The starting design is a 70-residue, three-helix minibinder against a PrcB family protease complex subunit from Thermoactinomycetaceae.

Target sequence: MSSQRQRSFEPKFRIISLKEQKKLPLSVTEWVHERKTVRGVSEYRRNKYSYLMISLGSRPNPGYRLELVKVETGRKETAVFVEEKFPLPGRMYPQVVVYPYLLAEVRGPVQVCLIRPDQSVVPFS

Starting design: QEYLSEEEAKKYLEKLVEYLGGDYNKALKRAISLDFGGIDNPKFPKEFKSIDEALEEYRKFKKEYEKFLQ

In silico complex, binder last:
Amino acid sequence: MSSQRQRSFEPKFRIISLKEQKKLPLSVTEWVHERKTVRGVSEYRRNKYSYLMISLGSRPNPGYRLELVKVETGRKETAVFVEEKFPLPGRMYPQVVVYPYLLAEVRGPVQVCLIRPDQSVVPFS
Amino acid sequence: QEYLSEEEAKKYLEKLVEYLGGDYNKALKRAISLDFGGIDNPKFPKEFKSIDEALEEYRKFKKEYEKFLQ
Repeated sequence: MSSQRQRSFEPKFRIISLKEQKKLPLSVTEWVHERKTVRGVSEYRRNKYSYLMISLGSRPNPGYRLELVKVETGRKETAVFVEEKFPLPGRMYPQVVVYPYLLAEVRGPVQVCLIRPDQSVVPFS
Repeated sequence: QEYLSEEEAKKYLEKLVEYLGGDYNKALKRAISLDFGGIDNPKFPKEFKSIDEALEEYRKFKKEYEKFLQ
């Protein structure tokens, strides 16, 4: 049985899937639950990396979604581009409040940008 | 878009209930929120007294929500 515990790749920005999030310490998932309600970018610092959450805040139904579009890793910082997806016209959605967010493991400085429907790019806020 | 299996969902609910001092409704809301990308379902119709009751409500929500994921 091998006791090898190395990580062969440590990216500057890595999305943490919903399934992986269930395996995180409860202190982290409780932080996500508390902070997802406030629109913005939040950081939970760890020793060698941080958890970064990008949240839309409150939305009235699950047709509102936040999606990662691209990541551009530079020497000095990582630029992360996200896009809000809106409910499809004519489609029915359950009437439940949602707090769409993305969670990532990050190393180093990150700038989050929003791609708007007209394709313009602005700082996420 | 990977959702928890039923077995994984039950184990997570058990952990959440314990962490939350026996509050099945709060635990269910948190499990659904994480499984479905931050969805919160505030309209649970009653208090639950067991993990099996909470799991049943989880199954119902998942089934209804999957209709929107085509």

The binder's first two helices lie against a helical patch around target K22, L26 and E30. The loop after its second helix follows target V98 and Y99, and its third helix reaches target P62 and P94. Every structure and binding outcome here is computed, not measured. Swaps are always in the binder, and the parent is the best design so far.

## Mutant 1

Problem: Y12 and L34 pack on target K22, and K15 on target L26. What do Y12F, K15R and L34F do together?

Solution: Predicted affinity is higher, and this mutant becomes the parent. F12 stays on target K22, while F34 spreads across target Q21, K22, T29 and V32. R15 keeps L26 and hydrogen-bonds to the target backbone at K22 and L24. These gains may outweigh lost contacts at target V98 and Y99, though no single swap can be credited.

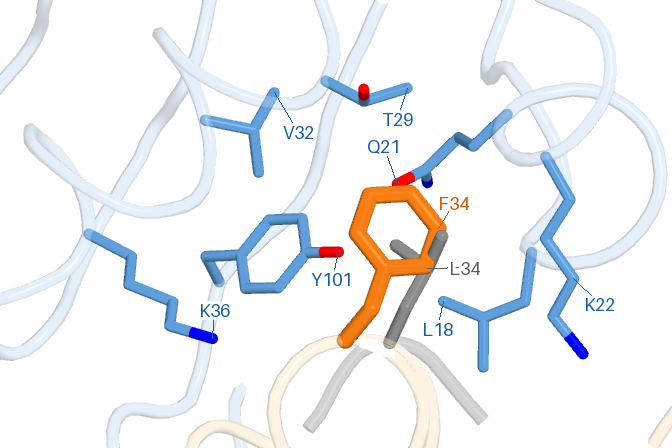
L34F near target Q21, K22, T29 and V32, with the old side chain gray, the new one orange and target residues blue. Only one of the repeated predictions is pictured each time, with dashes for its possible hydrogen bonds; some don't hold up in repeat predictions, and the text doesn't count them.

## Mutant 2

Problem: Y19 rests on target L26 and E30. How does the larger ring of Y19W fare?

Solution: It ranks about level with the parent, which stays. W19 packs on target L26 and S27 and hydrogen-bonds to E30, apparently an even trade.

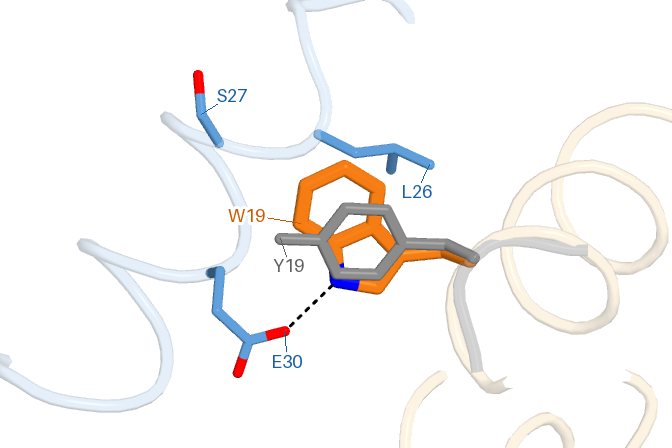
Y19W beside target L26, S27 and E30.

## Mutant 3

Problem: F68 lies against target Y93 and P94. Does the added hydroxyl of F68Y matter?

Solution: The prediction is essentially unchanged, so F68 remains. Y68 keeps target P94 but leaves Y93, suggesting some tolerance at this edge.

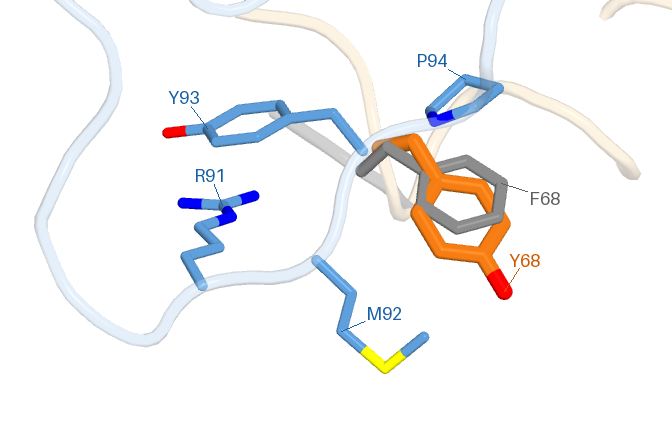
F68Y near target Y93 and P94.

## Mutant 4

Problem: F12 touches target K22, R15 holds the nearby backbone and L26, and F34 covers target Q21, K22, T29 and V32. What follows from F12Y, R15Q and F34V?

Solution: The mutant ranks lower, with no reliable binding pose. Glutamine lacks arginine's reach and valine offers less surface than phenylalanine, so either could contribute.

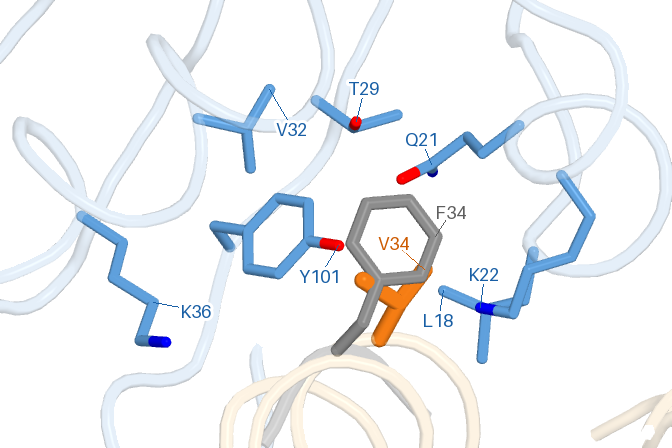
F34V with target Q21, K22, T29 and V32.

## Mutant 5

Problem: F12 and R15 meet the target around K22 and L26, while D40 only grazes target H33 and Y99. What if F12Y and R15Q come with D40F?

Solution: Predicted affinity is far lower, and the pose is uncertain. The swaps shared with mutant 4 fall under suspicion, but D40F may add its own cost.

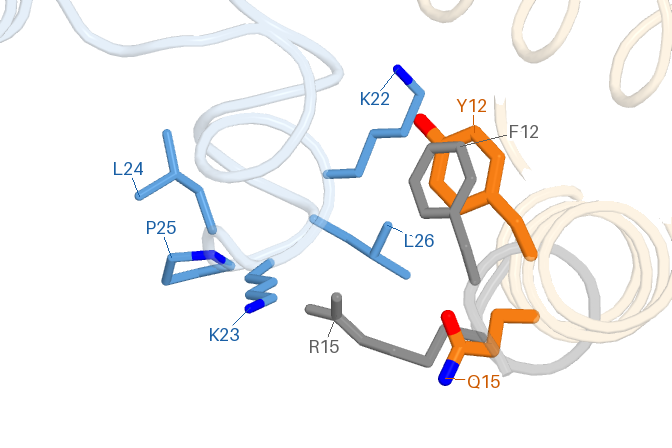
R15Q and F12Y near target K22, L24 and L26.

## Mutant 6

Problem: Y3 brushes target K19, F34 sits on the patch around target K22, and G37 makes a backbone hydrogen bond with target Y99. How do Y3D, F34L and G37K compare?

Solution: They come out far ahead in the prediction, and all pass into the new parent. D3 forms a salt bridge with target K22, and L34 packs on target L18 and K22. K37 keeps the Y99 bond, packs on target Y101 and hydrogen-bonds to its backbone. Binder D40 also pairs with target K36. Better charge matching and a firmer loop plausibly share the gain.

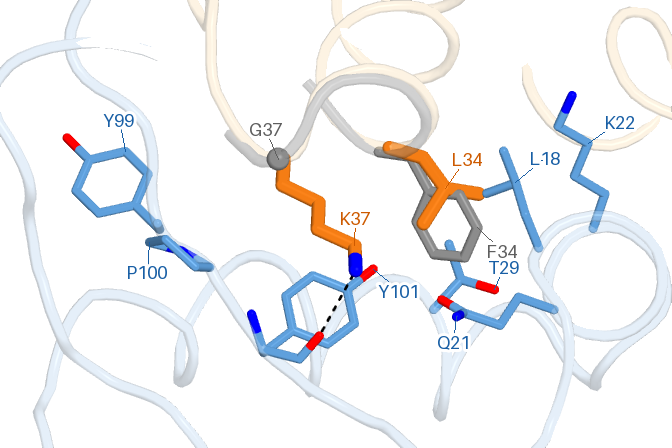
F34L and G37K among target L18, K22, Y99 and Y101.

## Mutant 7

Problem: Q1 touches target S17, L34 packs on target L18 and K22, and D40 pairs with target K36. What is the effect of Q1M, L34V and D40N?

Solution: This mutant ranks much lower. M1 finds no lasting contact, and V34 no longer reaches target L18. N40 packs on target H33 and Y99 but has only a neutral hydrogen bond to K36. Lost packing and lost charge may both count.

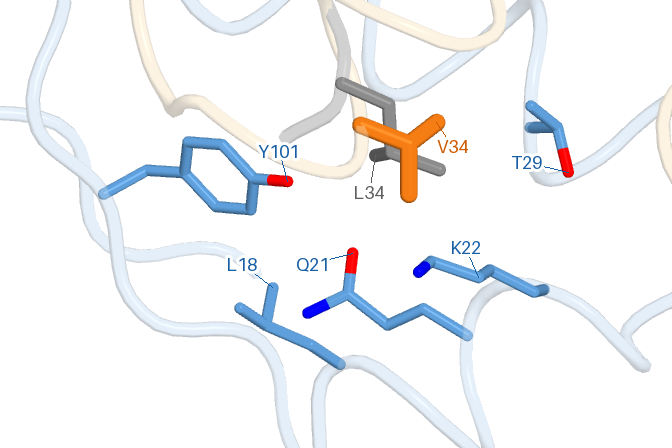
L34V near target L18 and K22.

## Mutant 8

Problem: F36 skims target V98, K37 engages target Y99 and Y101, and Y58 hydrogen-bonds to target K22. Where do F36M, K37L and Y58E leave the design?

Solution: It falls far behind in the prediction, without a dependable pose. Leucine has no side-chain hydrogen-bond donor, and removing two aromatic rings might disturb the binder's fold, but the cause is unresolved.

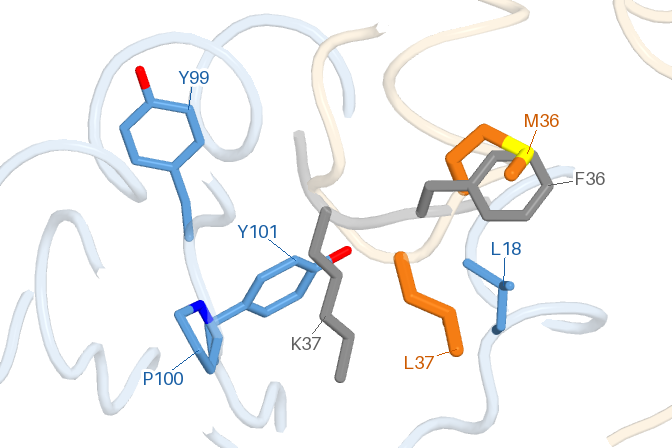
K37L and F36M with target L18, Y99, P100 and Y101.

## Mutant 9

Problem: L4 packs on target K19 and K22, R15 bonds to the neighboring backbone, and Y19 covers target L26 and E30. What comes of L4F, R15E and Y19K?

Solution: Predicted affinity drops sharply, and no trustworthy pose emerges. One possible factor is that glutamate cannot donate arginine's hydrogen bonds and brings negative charge toward the target's lysine-rich patch only at the cost of those bonds.

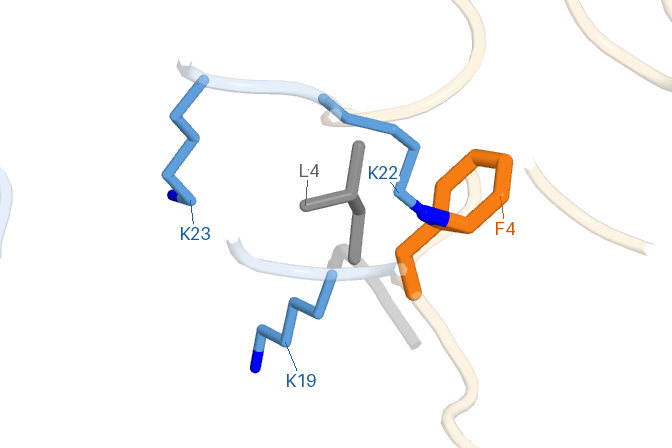
L4F beside target K19, K22 and K23.

## Mutant 10

Problem: F12 packs on target K22. How does F12W alone perform?

Solution: It ranks far below the parent. W12 still packs on target K22 and adds a hydrogen bond to its backbone, but binder Q1 and L34 lose target S17 and L18. The bulkier ring may shift the binder's seating.

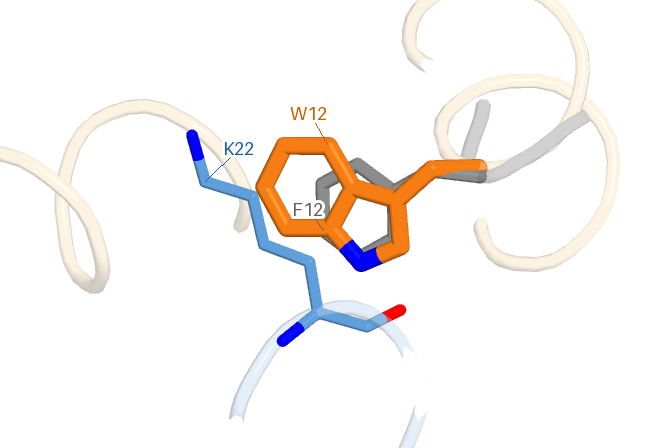
F12W against target K22.

## Mutant 11

Problem: Y19 still lies on target L26 and E30. What does Y19W do in the present parent?

Solution: Here predicted affinity is much lower. W19 again packs on target L26 and S27, but without the E30 hydrogen bond seen in mutant 2. Binder Q1 loses target S17, and E2 its salt bridge to target K19. Tolerance for tryptophan seems to depend on the surrounding design.

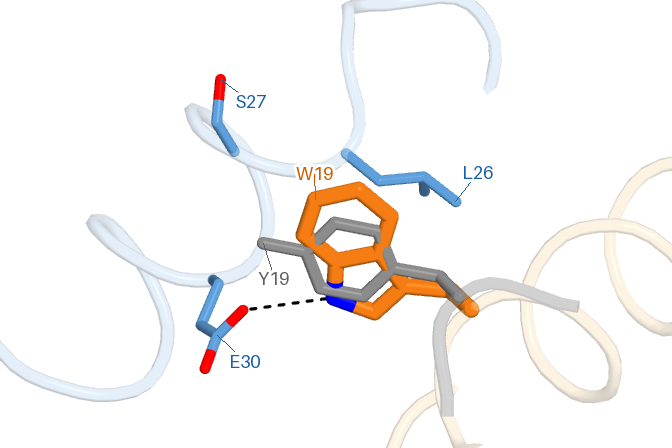
Y19W with target L26, S27 and E30.

## Mutant 12

Problem: L69, near the binder's end, has no stable target contact. What does L69F change?

Solution: The mutant ranks higher and becomes the parent. F69 packs on target P62 and V98, so the ring probably reaches a nonpolar surface that leucine left uncovered. Binder Q1 lets go of target S17, which suggests that contact is dispensable.

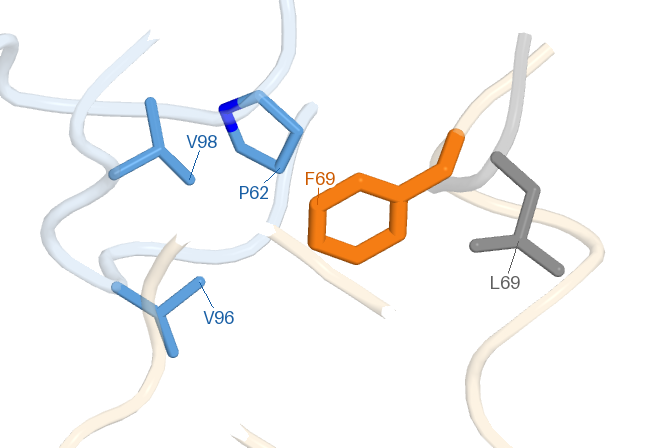
L69F near target P62, V96 and V98.

## Mutant 13

Problem: L4 and F12 flank target K22, with L4 also on K19, and F69 rests on target P62 and V98. What happens with L4V, F12S and F69L?

Solution: The prediction puts this mutant far behind and gives no convincing pose. All three side chains shrink, likely weakening separate patches at once. Mutant 12 indicates that F69L accounts for part of the loss.

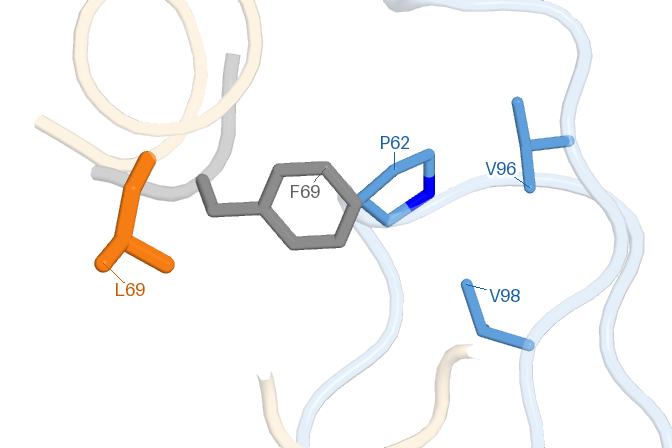
F69L with target P62, V96 and V98.

## Mutant 14

Problem: S33 hydrogen-bonds to target K36. S33T adds a methyl group, with what result?

Solution: Predicted affinity is far lower. T33 makes only glancing contact with target H33 and K36. Binder D40 loses its salt bridge to K36, and I39 its backbone bond to target V97. The branched side chain may displace the following loop.

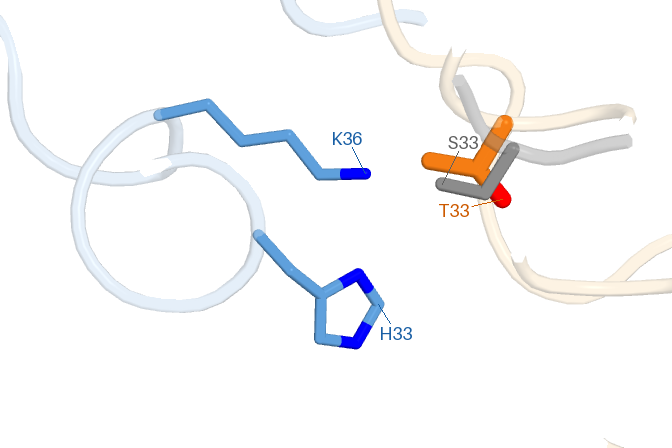
S33T beside target H33 and K36.

## Mutant 15

Problem: K37 bonds to the target backbone at Y99 and Y101 and packs on Y101. How does K37W compare?

Solution: It ranks much lower. W37 keeps the Y99 bond but trades Y101 for packing on target R65 and P100, and binder I39 loses its bond to target V97. A slender, flexible side chain seems to suit this site better.

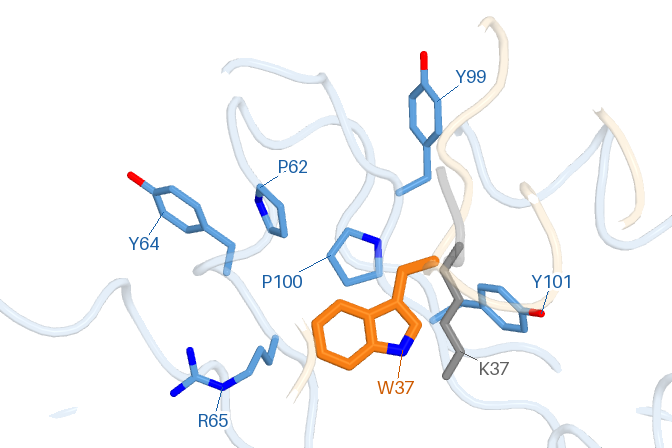
K37W among target R65, Y99, P100 and Y101.

## Mutant 16

Problem: E8 pairs with target K23, R15 holds the target backbone at K22 and L24, and Q70 hardly touches target R91. What do E8Y, R15W and Q70E do?

Solution: They come out far behind in the prediction, with the pose left uncertain. Removing E8's charge and R15's hydrogen-bonding group is a plausible cause.

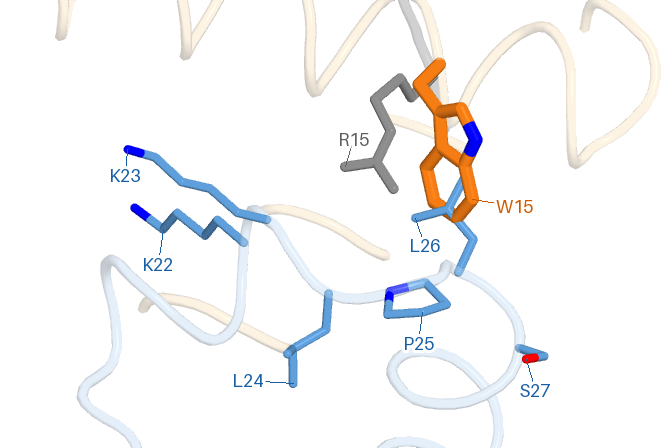
R15W laid onto the parent's pose, near target K22, L24 and L26.

## What the target wants

Mutant 12 is the best design overall. It carries Y3D, Y12F, K15R, G37K and L69F, ranks far above the start, and has a confidently predicted interface.

Final design: QEDLSEEEAKKFLERLVEYLGGDYNKALKRAISLDFKGIDNPKFPKEFKSIDEALEEYRKFKKEYEKFFQ

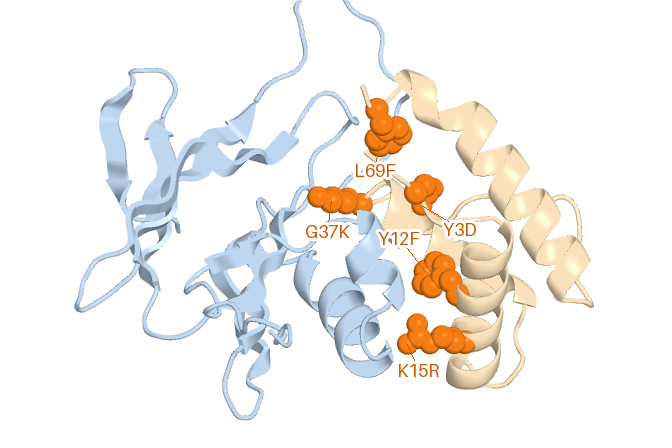
The final complex, with the target pale blue, the binder pale orange and side chains that differ from the start as orange spheres.

The predictions favor surrounding target K22 with nonpolar binder residues (L4, F12, L34) and acidic ones (D3, D35), while binder E2 and E8 pair with target K19 and K23. They favor R15 for reaching the target backbone, and Y19 over target L26 and E30. Every mutant that replaces R15 ranks lower, though each carries other swaps.

Further along, they favor small, polar S33 and acidic D40 at target K36. The binder's loop follows the target backbone at V97 and Y99, with K37 reaching target Y101. Aromatic rings at binder positions 68 and 69 cover target P94, P62 and V98.

In the later designs, the predictions disfavor tryptophan at binder positions 12, 19 and 37, and threonine at 33. Valine at 34 is also suspect, though never tried alone. Added bulk is predicted to help at position 69, where it reaches uncovered nonpolar surface.